Engineer: The site on cardiac myosin-binding protein C is an exposed, largely polar strand beside a short helix. How does a minibinder grip a surface whose backbone and side chains can just as well bond to water?

Target: MHHHHHHSSMDDPIGLFVMRPQDGEVTVGGSITFSARVAGASLLKPPVVKWFKGKWVDLSSKVGQHLQLHDSYDRASKVYLFELHITDAQPAFTGGYRCEVSTKDKFDCSNFNLTVHEAM

Starting binder: MRRRVRLRAGESRVVRLRARDGEIVEVYLHLVKDDDDLVLYISLDMPDIVHRYIVRVRDDGRTYRRDLQGIRVFIRPLRDDEADVVLEPA

A model of the two together, with the target as the first chain:
């Protein structure tokens, strides 16, 4: 089947994100937040969100001094917001990250990059 | 009013508070042991919005404090599998 409508992950009606995390840059010691939004109006249960560094490191196990997770659900807009907060950024935090979102019926993911610049 | 609960690893509690702006907040608490740490999952269920947080603490003699959406949360590890949690409107 080669007759398809215009497709893009941001415009795909079967995708889950209404806002994807964007690439970010921060100076060593600084803070940055990555955000994702998922429409919940058609969902029966909250989506499950996981944040990864690289392929395998689930960041929920890294919550602590440099990393916090915060989620919210706004009942009026019916939008879920998922936040990854990085504080006191270190050069080793530079790299690829992934936000995975799953519901009962669907799975989606979004890759993004963090660059931590030296103070100079 | 202030609420006090004692949790062991694996336990959950639900308490209700009136926040600083008069809103009723239903607070879900779930404590998990992760090696030497205790991890407290906090859900603040408000009329207009639900917030979820994760707080990692250790039995090091300290009381940990978080100010979350008009609720002040104190966490005192008692041992490696148990903590006191105090909640009050800020």
């Amino acid at each position: 089947m080669h007759h398809h409508h215009h497709h893009s992950s941001m415009d795909d009606p079967i995708g889950l994100f209404v806002m994807r995390p964007q690439d970010g840059e921060v100076t060593v010691g600084g803070s940055i937040t990555f955000s994702a939004r998922v429409a919940g109006a058609s969902l029966l249960k909250p989506p499950v969100v996981k944040w990864f560094k690289g392929k395998w490191v689930d960041l929920s196990s890294k919550v602590g001094q440099h990393l916090q997770l915060h989620d919210s659900y706004d009942r009026a807009s019916k939008v879920y917001l998922f936040e990854l907060h990085i504080t006191d950024a270190q050069p080793a935090f530079t790299g690829g990250y992934r936000c995975e979102v799953s519901t009962k019926d669907k799975f989606d993911c979004s890759n993004f990059n963090l660059t931590v610049h030296e103070a100079m | 009013m202030r609420r006090r609960v004692r949790l062991r690893a694996g336990e959950s509690r639900v308490v209700r508070l009136r926040a600083r702006d008069g809103e009723i907040v239903e607070v879900y608490l779930h404590l998990v042991k992760d090696d030497d740490d205790l991890v407290l999952y906090i859900s603040l269920d408000m009329p207009d919005i639900v917030h979820r947080y994760i707080v990692r603490v250790r039995d090091d003699g300290r009381t940990y404090r978080r100010d979350l959406q008009g609720i002040r949360v104190f966490i005192r590890p008692l041992r490696d599998d148990e903590a006191d949690v105090v909640l009050e409107p800020a």

Analyst: It starts by pairing its fifth strand with the target's, backbone to backbone: binder V50 with target Y73, and binder R52 with target D71. All structures and effects here come from computation, with no experimental measurement.

Engineer: What does A19R+I49R+V50L+H51E do? Besides V50's pairing, I49 rests on target S72, and H51 touches target S72 and hydrogen-bonds to target H70. A19 has no steady contact.

Analyst: The mutant is a far poorer predicted binder, with no reliable docking. Glutamate may be repelled by target D71, but no substitution is isolated.

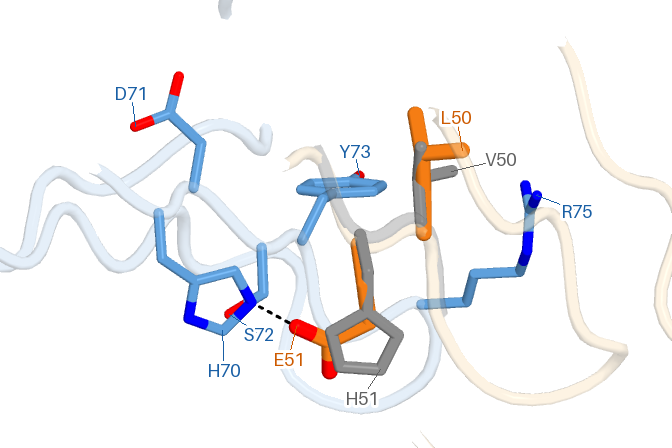
H51E and V50L near target H70 to Y73 and R75, with old side chains gray, new ones orange and the target blue. These views use one predicted model apiece and draw its polar contacts as dashes; only those that persist from model to model count as bonds in the text.

Engineer: And P47D+H51P? P47 makes a backbone hydrogen bond with target R75, while H51 bonds to target H70.

Analyst: Also a much poorer predicted binder, lacking a convincing pose. Proline has no amide hydrogen and plausibly distorts the pairing strand.

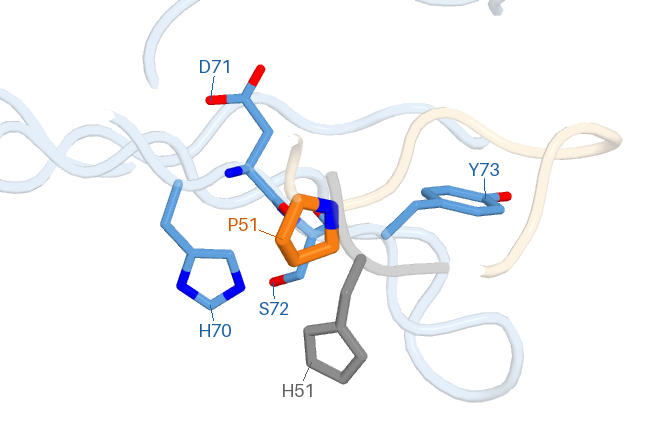
H51P overlaid on the parent pose, beside target H70 to Y73.

Engineer: What about L17F+E23R, where neither residue steadily touches the target?

Analyst: This is a better predicted binder and becomes the parent sequence. Both positions stay off the interface, though binder R56 gains packing against target V63. Any effect is presumably indirect.

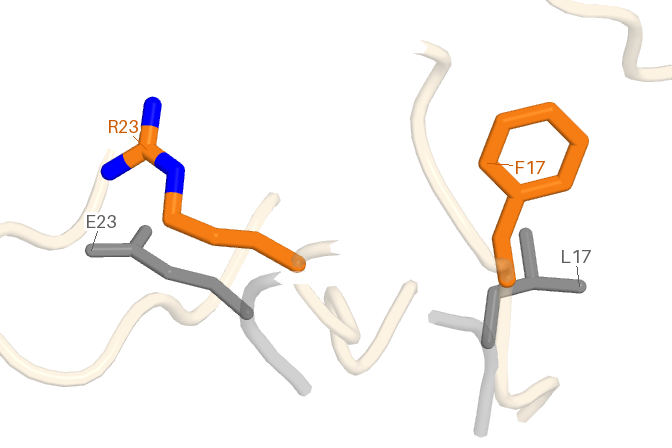
L17F and E23R, with no target residue close enough to draw.

Engineer: Take I49V+R56M. I49 lies against target S72, and R56 now bonds to the target's S60 backbone besides touching its V63.

Analyst: That gives a poorer predicted binder. V49 packs against target Y73 instead, and M56 only grazes the helix. Methionine cannot replace arginine's hydrogen bond, which may contribute.

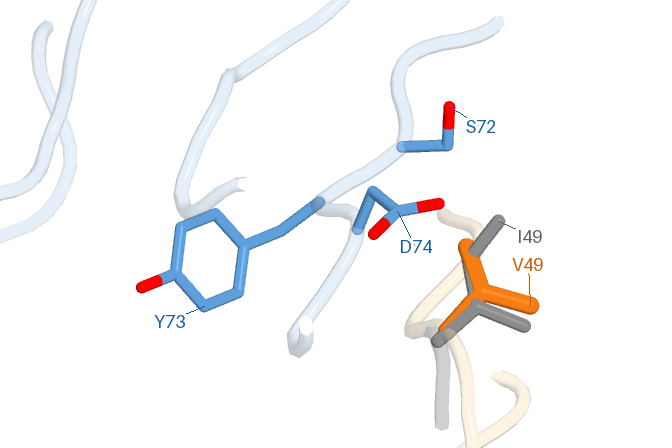
I49V beside target S72, Y73 and D74.

Engineer: How does D45N+D48E+H51F+Y53F fare? D45 forms a salt bridge with target R75, D48 pairs with that residue's backbone, and H51 and Y53 both bond to target H70.

Analyst: It is a far poorer predicted binder, with no dependable placement. Phenylalanines cannot make those side-chain hydrogen bonds and asparagine lacks the charge, so several polar anchors probably go together.

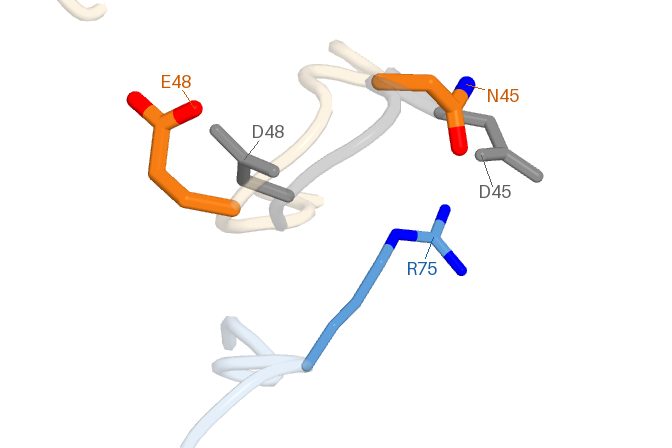
D48E and D45N near target R75.

Engineer: What of I49S+H51N? Both old residues touch target S72, and H51 bonds to target H70.

Analyst: It is a comparable predicted binder, and the parent sequence stays. S49 merely brushes target Y73 to R75, while N51 keeps the H70 bond. That suggests a small polar group can substitute for the ring.

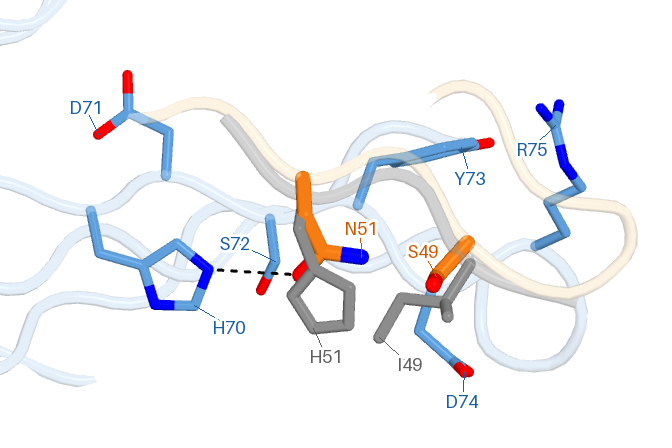
H51N and I49S along target H70 to R75.

Engineer: Consider P47D+D48Q+I49L+R56L. P47 and D48 hold target R75 through their backbones, I49 meets target S72, and R56 bonds to the target helix.

Analyst: A much poorer predicted binder results, and its position is uncertain. Changing the loop while removing arginine's bond could loosen both ends of the strand.

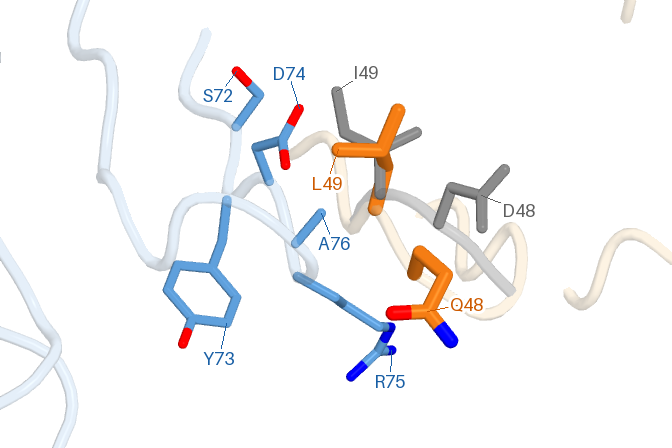
D48Q and I49L overlaid on the parent pose, near target S72 to A76.

Engineer: And D45H+I49V+V50T+R56L? The old residues engage target R75, S72, Y73 and the helix, respectively.

Analyst: Again a far poorer predicted binder, without a trustworthy pose. Losing the acid at 45 and the arginine at 56 is a plausible, unisolated cause.

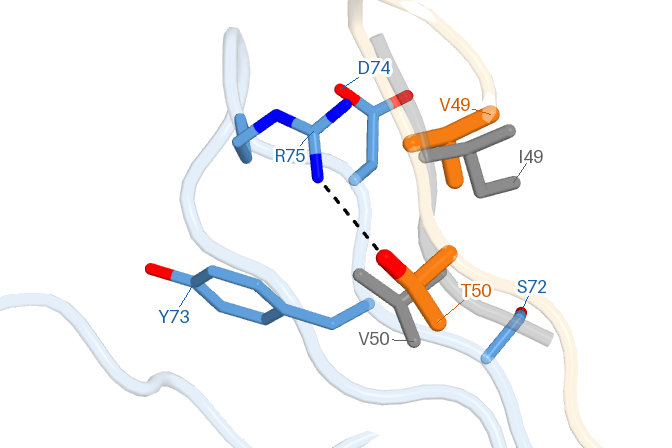
V50T and I49V beside target S72 to R75.

Engineer: What happens with D48N+H51Y? D48 pairs with the target's R75 backbone, and H51 sits on its H70 and S72.

Analyst: The mutant is a far poorer predicted binder and docks unconvincingly. Tyrosine may be too long to bond as histidine does, or the loop may need its acid.

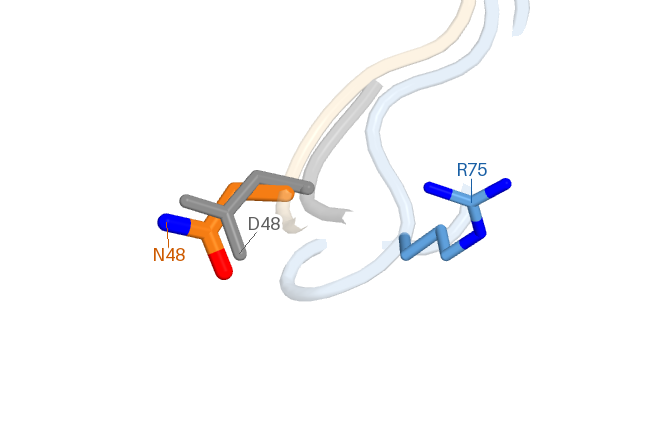
D48N near target R75.

Engineer: How about S43T+I75V? Neither binder residue has a steady target contact.

Analyst: It is a better predicted binder, so it is the new parent sequence. Neither replacement reaches the target, but binder R66 gains a hydrogen bond to target Q68, and H51 stops packing against target S72. Subtle repositioning is possible, though the contacts leave the cause unclear.

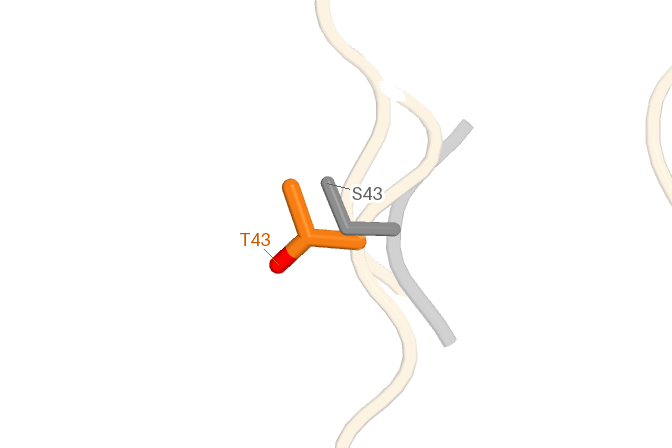
S43T, with no target residue within drawing range.

Engineer: Then S12V+V14R+I49R+V86E? Only I49 touches the target, at S72.

Analyst: This is a better predicted binder and takes over as the parent sequence. R49 hydrogen-bonds to target S72, forms a salt bridge with target D74 and packs against both. Binder H51 regains target S72, and R66 rests on target Q68. A long cation suits that hydroxyl and acid, but the other substitutions may contribute despite making no steady contact. I49R also appeared in the first mutant, so context matters.

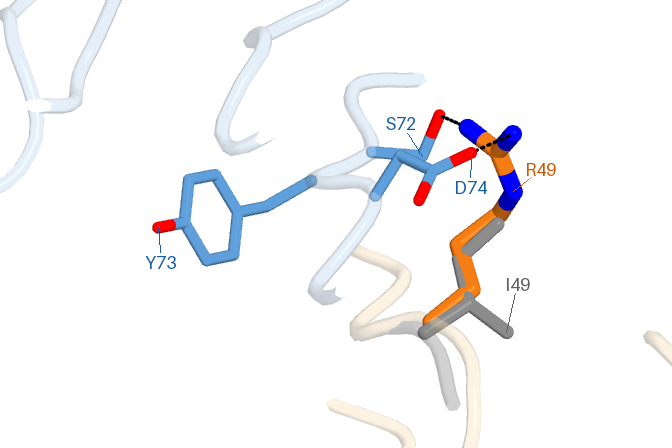
I49R beside target S72, Y73 and D74.

Engineer: What does R52L+Y53Q do? R52 pairs with the target's D71 backbone, and Y53 bonds to and packs against its H70.

Analyst: It makes a far poorer predicted binder. L52 keeps the pairing, but Q53 touches H70 without bonding, and binder R58 loses its bond to the target's S61 backbone. Those losses may matter, as may removing a positive charge near D71.

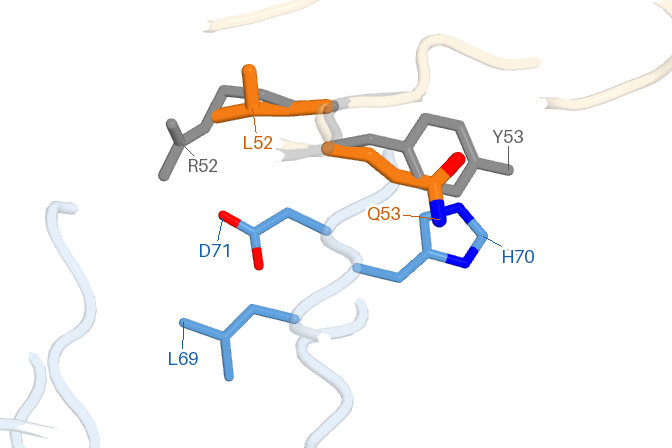
R52L and Y53Q opposite target L69, H70 and D71.

Engineer: And I54W+R58Q? I54 contacts target L69, and R58 bonds to the backbone of target S61 and V63.

Analyst: A much poorer predicted binder. W54 spreads across target S60, V63 and L69, while Q58 has no steady contact. Either the added packing cannot replace arginine's bonds, or the bulk itself interferes.

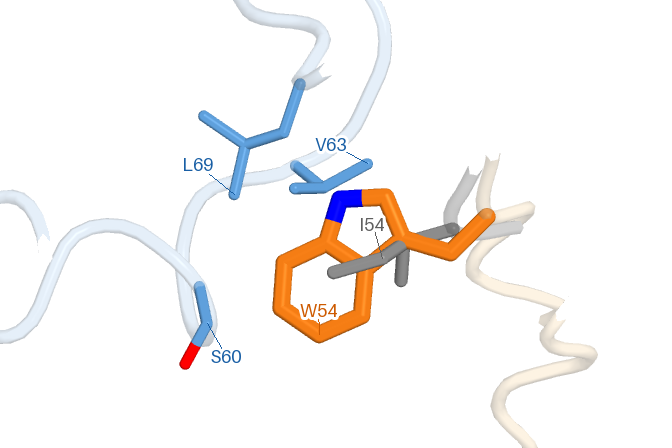
I54W among target S60, V63 and L69.

Engineer: What about V39A+R56D? V39 is off the interface, while R56 bonds to target S60 and lies against target S61 and V63.

Analyst: This too is a far poorer predicted binder. D56 retains only the V63 contact, and binder R58 loses its backbone bonds. A helix's end exposes carbonyl oxygens, which should suit arginine over aspartate, though V39A could also disturb the fold.

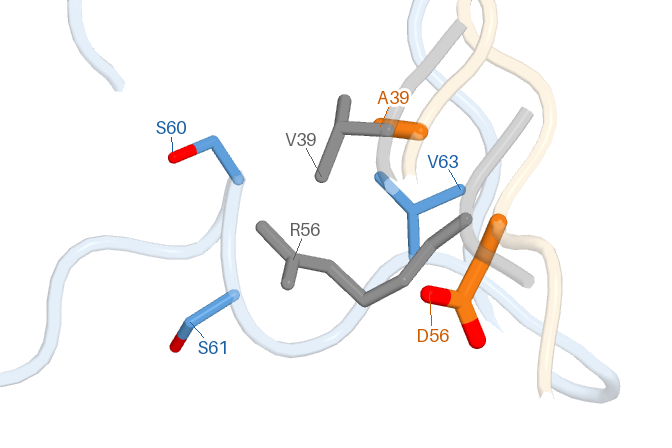
R56D and V39A, with target S60, S61 and V63.

Engineer: How does D45N+H51Y compare? It replaces the salt-bridge partner of target R75 and a hydrogen-bond partner of target H70.

Analyst: It is a far poorer predicted binder. N45 keeps a hydrogen bond to R75, and Y51 touches only target S72. Binder Y53 also loses its H70 bond, and binder R49 comes near a like charge, target R37. The polar network seems to slip out of alignment.

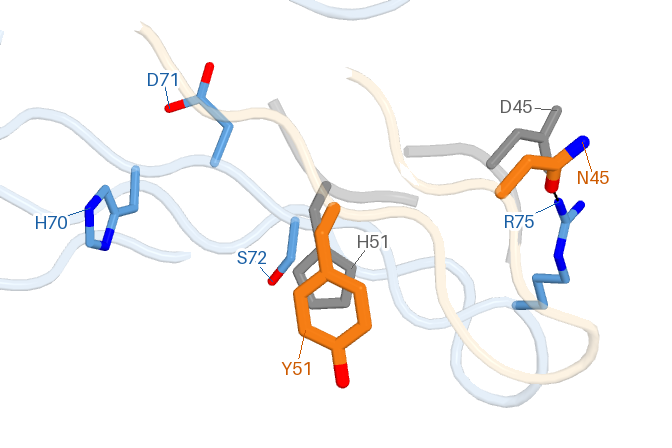
H51Y and D45N with target H70, D71, S72 and R75.

Engineer: Take P47G+V50I+R52A+Y53V. The first three make backbone bonds with target R75, Y73 and D71, and Y53 bonds to target H70.

Analyst: The result is a poorer predicted binder. Those backbone bonds survive, and I50 adds packing against Y73 and R75. However, V53 cannot bond to H70, and binder M46 loses its backbone bond to R75. Strand pairing alone appears insufficient.

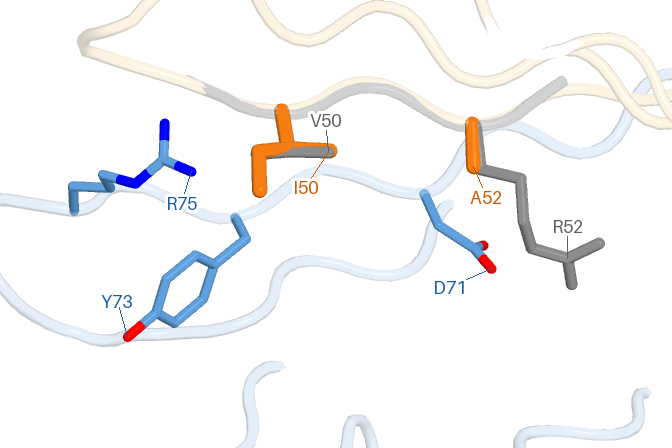
V50I and R52A near target D71, Y73 and R75.

Engineer: And D45E+M46E+R52K+R56V? D45 and M46 hold target R75, R52 pairs with target D71, and R56 bonds to target S60.

Analyst: That is a much poorer predicted binder. E46 and K52 preserve the backbone bonds, but E45 scarcely reaches R75, V56 touches only target V63, and binder R49 leaves target S72. The acid's length may matter as well as its charge.

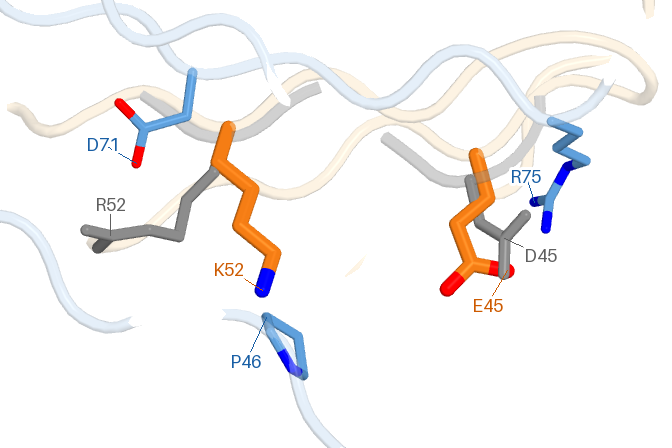
R52K and D45E with target P46, D71 and R75.

Engineer: What does H51I+R56H+R58S+R66Y do? H51 bonds to target H70, R56 and R58 to backbone around the target helix, and R66 to target Q68.

Analyst: It is a far poorer predicted binder, with no credible pose, probably because so many hydrogen-bonding side chains change together.

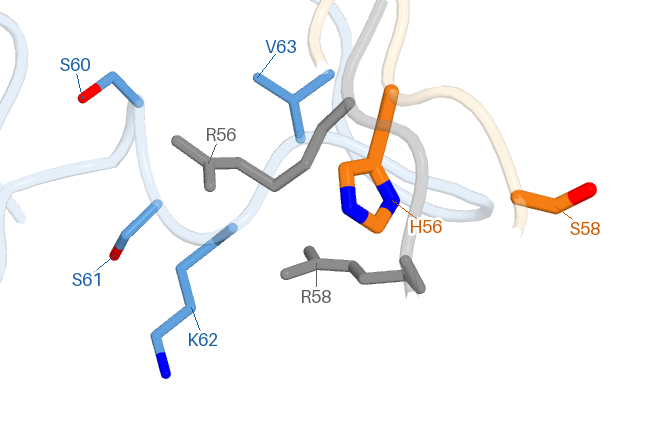
R56H and R58S beside target S60 to V63.

Engineer: Which design comes out best overall?

Analyst: The one carrying L17F+E23R, S43T+I75V and S12V+V14R+I49R+V86E. It is a far better predicted binder than the start, with a confidently modelled interface.

Final binder: MRRRVRLRAGEVRRVRFRARDGRIVEVYLHLVKDDDDLVLYITLDMPDRVHRYIVRVRDDGRTYRRDLQGIRVFVRPLRDDEADVELEPA

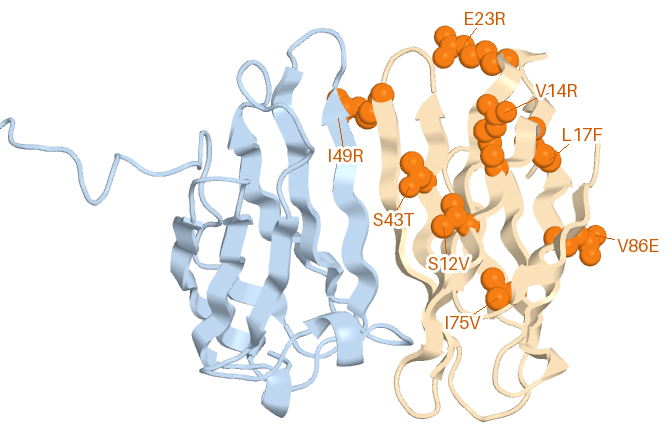
The final complex, with the target pale blue, the binder pale orange and side chains differing from the start as orange spheres.

Engineer: So what does this target want?

Analyst: The predictions favor a strand paired through binder positions 50 and 52, with the backbone at 46 to 48 holding target R75. Around that, they favor aspartate at 45 for target R75, arginine at 49 for target S72 and D74, and histidine or asparagine at 51 plus tyrosine at 53 for target H70. Isoleucine at 54 covers target L69, arginines at 56 and 58 bond to backbone around the helix, and arginine at 66 meets target Q68.

They disfavor proline or bigger rings at 51, replacing the aspartate at 45, and trading those helix-facing arginines for shorter or nonpolar side chains. Since the substitutions came in groups, each single-position preference remains an inference.